# A nanobody interface with a 4-oxalocrotonate tautomerase domain

The surface covered by the nanobody ran from the end of one helix through a glycine-containing turn, and across to a polar loop and a neighbouring helix. It belonged to a 4-oxalocrotonate tautomerase domain-containing protein from a Clostridiaceae bacterium.

Target sequence: MPVITIKSKDSERKPELQKFAEEISIKTGIAVSRIQVIAEYYSAEDFFTNNVHAIISISISEKNDKNTIQELMQACASIAAKHFSVEENQIAVTAYPVGTGYLFVNNHFI

Starting nanobody: DVQLQASGGGSVQAGGSLRLSCVASQNLNRFFSLGWYRQVPGSQRERVALILDGSLYYAGSVEGRFTISRDNAKNSIYLQMNNLKPEDSAVYYCRALNEYTYWGQGTQVTVSS

Computed backbone of the complex, before any changes:
């Protein structure tokens, strides 16, 4: 269950989150029902970056290999850049692999 | 555990055809998506074709030339590659994805001009 958090200034063009998740699903092969997308918007005084329009954090199980995680990271950058109408190099993405046993969903540790 | 065994690679002249096969150790209906990727040395793997919820998706560079398919009775995924070009030369990997990602071992495709 990937969780994608998109962080940007509040005064900017905003992504359509359902469409974003659908586009990620098509690009990566991850079922859309397994994708969670959260947008966090900050006032200008609480958001400082150097030439980065948005910062994306991805939580994803470590049982996905590096190629799959990197494909997701690249999809996030390209699709977010499209939604914000910016260049891909203006999107920074960090992935946080979640260890086995440290995700609790449907009353199960996984 | 899921095991994927890829085969069908080889050397062909430009304009030729190859059919890649990938056999899974489990029923294909256990996966959300099934796909073929390719990789040249020094580059990341790139997606070539995907089956997702019954829909088919192709990289623009192969659309109209490659066809992905599946045979549930044989637990097999196929890639029919027609009108092959030298730029199609790569190691081709099948992938099956549910909560986790599973890769085949790869099969080399070499297309000569």

All structures and outcomes described here were computed, and none was tested experimentally. Residues are numbered sequentially along each chain, not by an antibody scheme. Each candidate was made from, and compared with, the working design, initially the starting nanobody.

## S33N

The first candidate placed asparagine at CDR1 residue S33, which lay against target G29 and hydrogen-bonded to its backbone. Under S33N, predicted affinity fell sharply. No reliable binding pose emerged, suggesting that the space beside the glycine was too tight for a longer side chain.

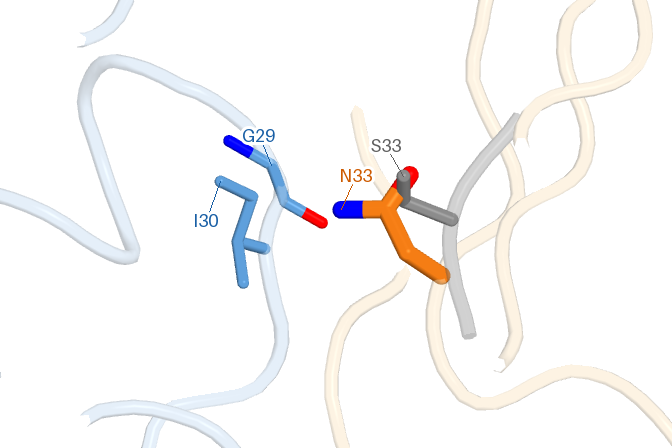
S33N beside target G29 and I30, with the old side chain in gray, the new one in orange and target residues in blue. Throughout, dashed lines are the polar contacts of just the one model drawn; a bond that most other predictions lack is treated as absent in the text.

## Y100F/T101A

Both mutations removed a CDR3 hydroxyl. Y100 had leaned on target K63 and hydrogen-bonded to it, while T101 had bonded to target N64 and T68. The variant was predicted to bind far more tightly and became the working design.

F100 still rested against K63, A101 only grazed target D65 and T68, and binder Q44 lost its bond to target Q70. The hydroxyl bonds may not have repaid the cost of shedding water, although neither mutation could be credited separately.

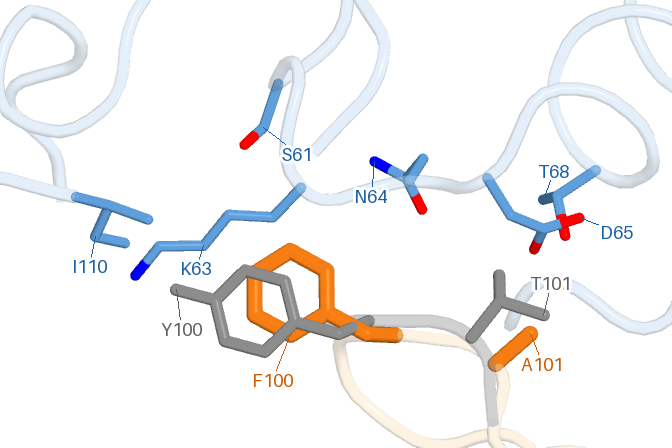
Y100F/T101A with target S61, K63, N64, D65, T68 and I110.

## L97N

CDR3 residue L97, which lay against target I30, was replaced by asparagine. Introduced into this binder, L97N was a large setback for predicted binding. N97 scarcely reached target residues 28–30, binder R47 lost its bond to the target K27 backbone, and binder W103 left target D65. A short polar amide was probably a poor partner for this nonpolar patch.

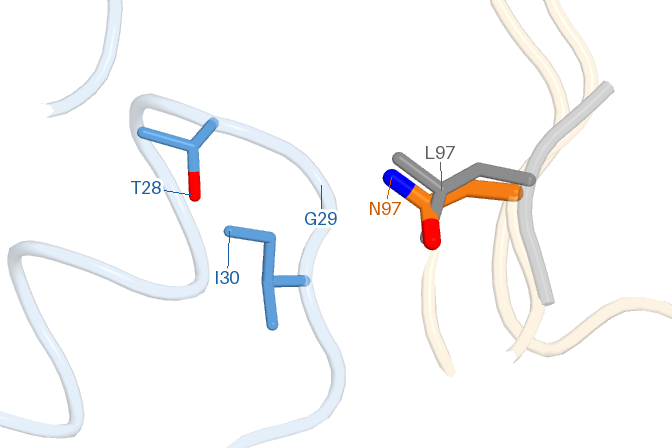
L97N with target T28, G29 and I30.

## L97I

The same leucine, still touching target I30, was exchanged for its isomer. The predicted effect of L97I on affinity was beneficial, and it was carried forward. I97 settled against target G29, while binder F100 gained contact with target S61 and the A101 backbone bonded to target N64. Branching closer to the backbone may have seated CDR3 better while preserving hydrophobic bulk.

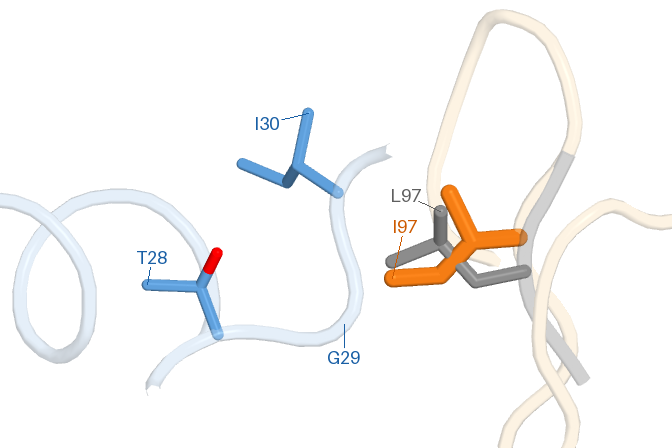
L97I with target T28, G29 and I30.

## A101F

Phenylalanine replaced binder A101, which touched target T68 and bonded through its backbone to target N64. Under A101F, computed affinity dropped steeply. The complex could not be modelled with confidence, probably because a site that had accommodated threonine and alanine had no room for a ring.

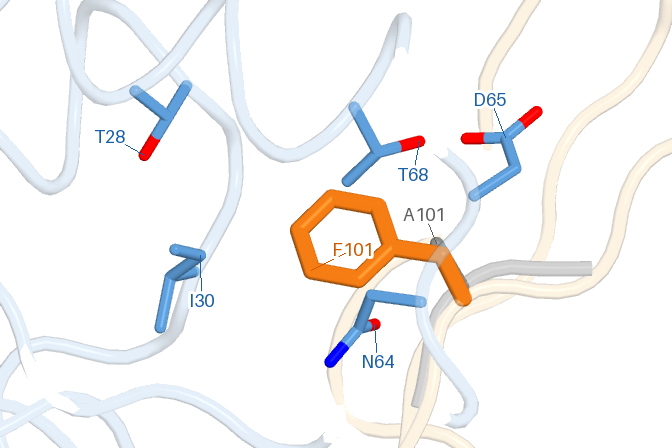
A101F with target T28, I30, N64, D65 and T68.

## F32Y/I97N

This candidate altered CDR1 residue F32, which covered target A31 and R34, together with I97 over target G29. The variant was expected to bind much less tightly than the working design.

Y32 kept both partners, but N97 again made only glancing contact. Binder R47 and W103 lost the same interactions as under L97N, and small gains elsewhere did not compensate. The resemblance suggested that asparagine contributed, but the tyrosine's share could not be separated here.

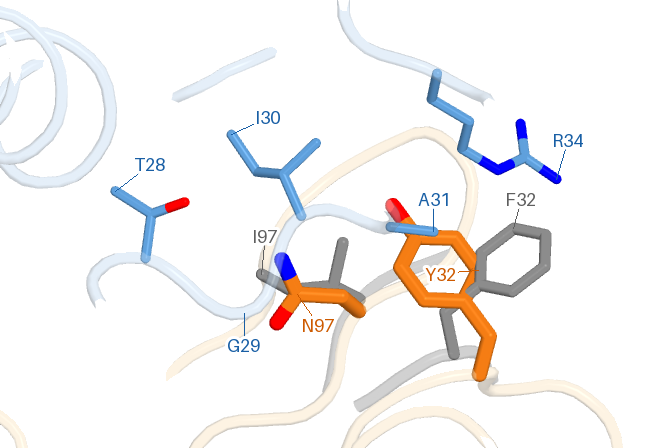
F32Y/I97N with target T28, G29, I30, A31 and R34.

## Y57H

CDR2 residue Y57, which lay on target I26, became histidine. In this binder, Y57H was a major setback for modelled binding. H57 still touched I26, but across the interface binder F100 left target S61 and A101 lost its bond to target N64. The smaller, more polar ring may have supported the pose less well, though the contacts did not explain such distant losses.

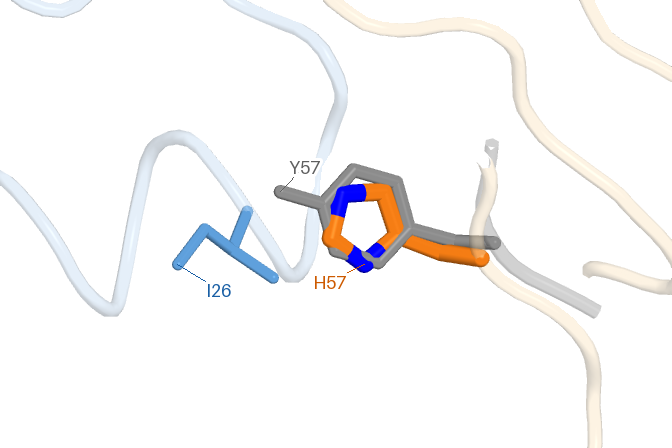
Y57H beside target I26.

## I97V

Valine shortened binder I97, the residue against target G29, by one carbon. The expected effect on affinity was strongly detrimental. V97 hardly met G29, and the F100 and A101 contacts that had arrived with isoleucine disappeared. Branching alone was apparently insufficient without the reach of the longer side chain.

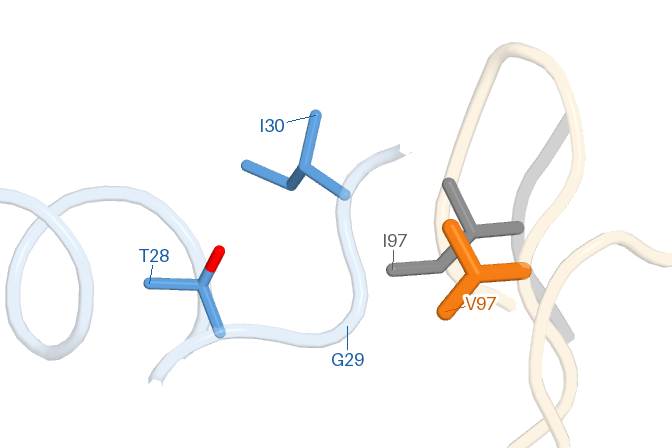
I97V with target T28, G29 and I30.

## Y57W/R95P

Binder Y57 touched target I26, while CDR3 residue R95 bonded to the target T28 backbone and formed a salt bridge with target E71. Under Y57W/R95P, predicted affinity went down greatly, and no dependable pose was found. Proline could supply neither of arginine's interactions and may have distorted the base of CDR3, but the bulkier tryptophan could also have been responsible.

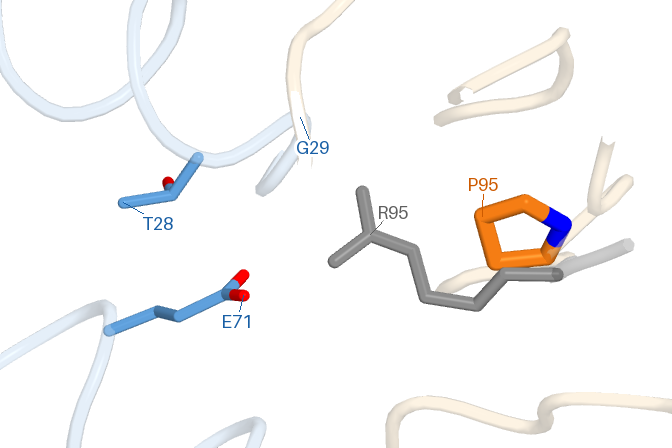
R95P with target T28, G29 and E71.

## I97K

Lysine was substituted for binder I97 at its contact with target G29. Taken alone, the I97K variant was predicted to bind far more weakly. Its placement on the target was uncertain, plausibly because a charge would have been buried against a turn with no acidic side chain to balance it.

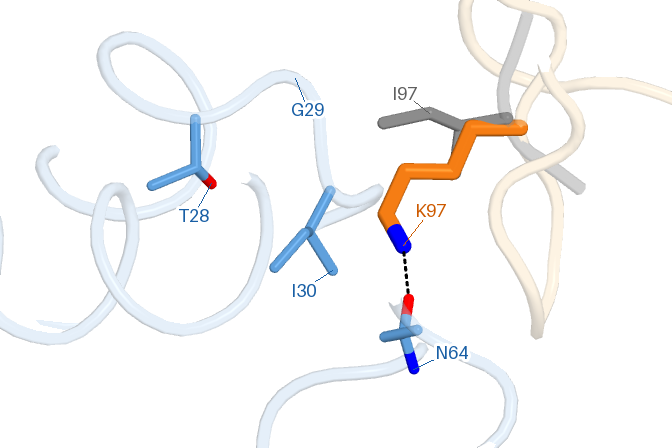
I97K with target T28, G29, I30 and N64.

## F32Y

A hydroxyl was added to binder F32, which covered target A31 and R34, this time with I97 intact. Introduced alone, F32Y was a setback for predicted binding.

Y32 kept those contacts, reached target I30 and bonded to the A31 backbone. Despite further gains in the framework, binder S33 no longer nestled against target G29, R47 lost its bond to target K27, and L52 left target I26. The longer side chain may have won its hydrogen bond by displacing its neighbours.

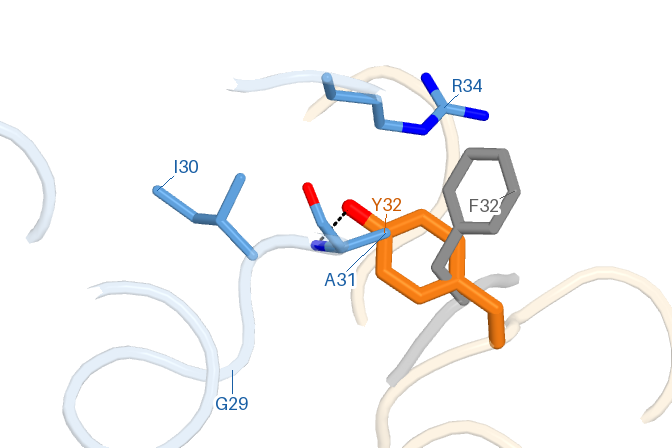
F32Y with target G29, I30, A31 and R34.

## Y57P

Proline replaced binder Y57, whose ring rested on target I26. The computed effect on affinity was severely detrimental. P57 made no lasting target contact. Binder F32 shifted from target R34 toward G29 and I30, and binder E99 lost its salt bridge with R34, although the N98 backbone gained a bond there. Removing the ring, or constraining the CDR2 backbone, probably disturbed the whole pose.

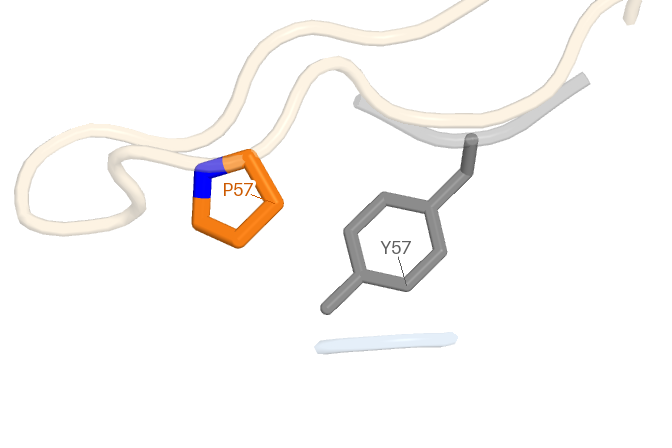
Y57P, with the old binder laid onto the new pose and no target residue near enough to be drawn.

## L50F/E99D

CDR2 residue L50 touched target G29, and CDR3 residue E99 formed a salt bridge with target R34 and bonded to the target M1 backbone. Under L50F/E99D, expected affinity declined sharply.

F50 stayed on G29 and D99 kept the salt bridge, but the M1 bond was lost. Binder L52 left target I26, while R95 gained a bond to target T68. Crowding by the ring or the acid's shorter reach could have caused the decline, and the pair did not distinguish them.

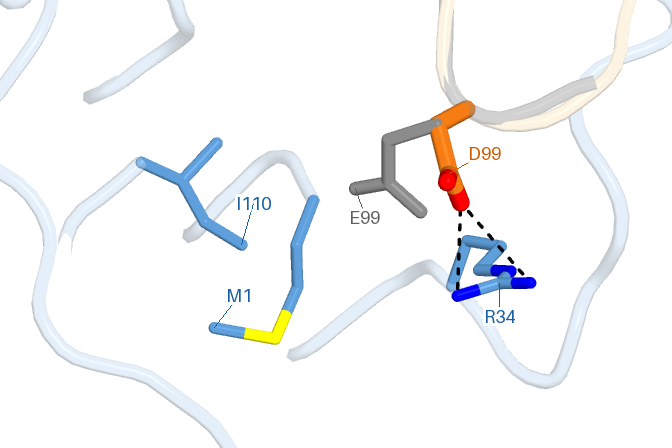
E99D with target M1, R34 and I110.

## L52I

CDR2 residue L52, in contact with target I26, was changed to isoleucine. This variant was predicted to bind much less tightly than the working design, and it yielded no trustworthy pose. Branching next to the backbone may have disturbed CDR2, but no contacts were available to support that explanation.

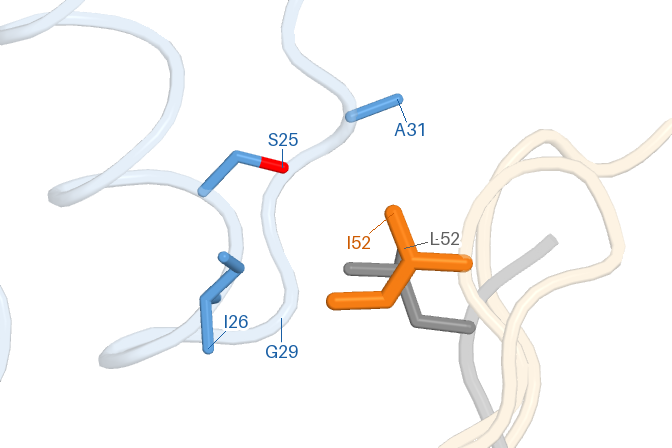
L52I with target S25, I26, G29 and A31.

## I97Y

Tyrosine took the place of binder I97 against target G29. Introduced here, I97Y was a large setback for computed binding. Y97 lay on target I30 instead, with no other contacts changing. The contacts did not account for the size of the loss, though a flat ring may have fitted the turn less closely than an aliphatic chain.

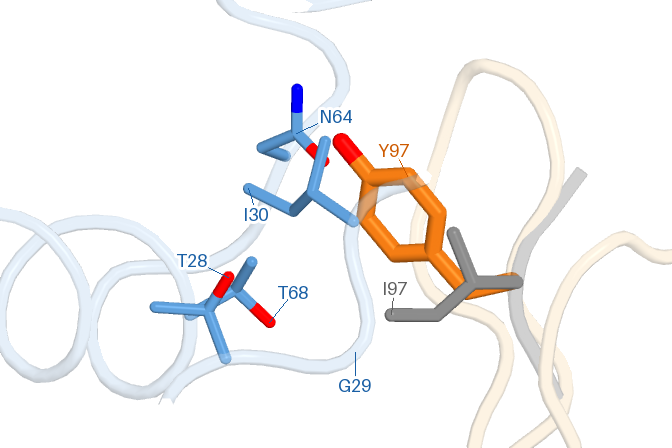
I97Y with target T28, G29, I30, N64 and T68.

## F32D

Aspartate replaced binder F32 over target A31 and R34. The predicted effect on affinity was beneficial, and this candidate became the working design.

D32 retained contact with A31 and formed a salt bridge with R34. The binder N98 backbone also bonded to R34 and F100 reached target I110, while L52 lost its hold on target I26. A compact acid probably complemented the arginine better than either aromatic ring had.

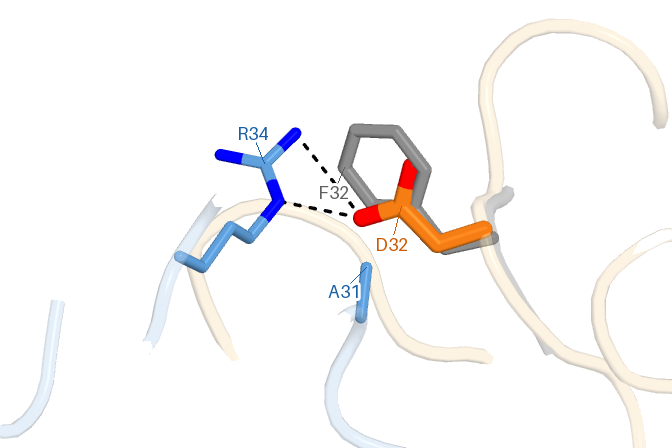
F32D with target A31 and R34.

## S33Y

Tyrosine was introduced at binder S33, which sat against target G29 and bonded to its backbone. Under S33Y, modelled affinity fell steeply. As with asparagine, no credible pose resulted, consistent with a site that admitted only a small side chain.

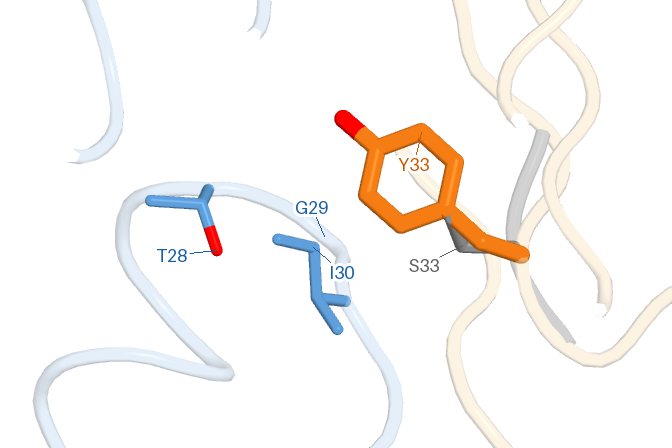
S33Y with target T28, G29 and I30.

## L52Y

Binder L52, by now only brushing target S25, I26 and G29, was changed to tyrosine. The variant was expected to bind about as tightly as the working design and was not retained. Y52 lay against target S25 and A31 and bonded to the V32 backbone, but binder I97 lost contact with target G29. The gain and loss may have cancelled.

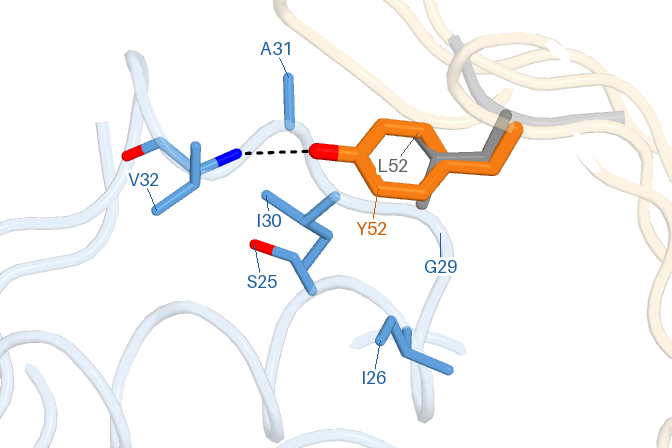
L52Y with target S25, I26, G29, I30, A31 and V32.

## The final design and the target's preferences

The best design overall carried F32D/L97I/Y100F/T101A. It had a confidently modelled interface and was predicted to bind far more tightly than the starting nanobody.

Final nanobody: DVQLQASGGGSVQAGGSLRLSCVASQNLNRFDSLGWYRQVPGSQRERVALILDGSLYYAGSVEGRFTISRDNAKNSIYLQMNNLKPEDSAVYYCRAINEFAYWGQGTQVTVSS

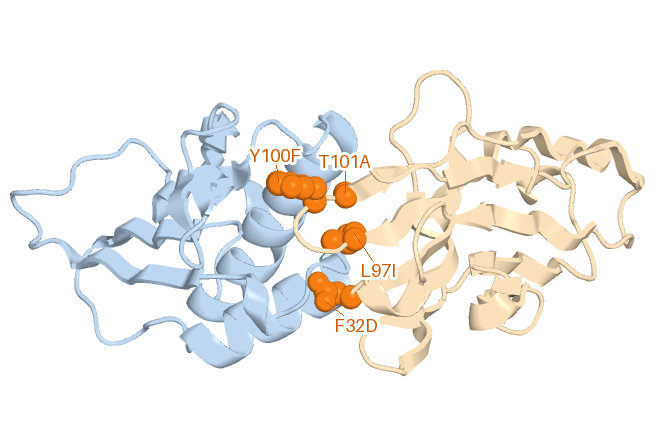
The whole final complex, with the target in pale blue, the binder in pale orange and side chains that differ from the start as orange spheres.

The predictions favored a close fit around the target's G29 turn, provided by a small serine at binder position 33, leucine at 50 and isoleucine at 97. Target I26 was best served by tyrosine at 57, while nearby position 52 accepted leucine or tyrosine. Target R34 favored acidic partners, here D32 and E99. At the target's K63–T68 segment, phenylalanine at 100 with alanine at 101 was preferred to the hydroxyl-bearing pair.

Binder R95 and Y37 engaged target E71, R47 bonded to the target's I26 and K27 backbone, and W103 met target D65 and T68. These contacts persisted from the start or grew, but were not tested individually.

The predictions argued against larger residues at 33, a ring at 101, tyrosine at 32, isoleucine at 52, histidine or proline at 57, and shorter, polar, charged or aromatic replacements at 97. Throughout, they favored side chains that fitted without displacing their neighbours over those that merely added a hydrogen bond.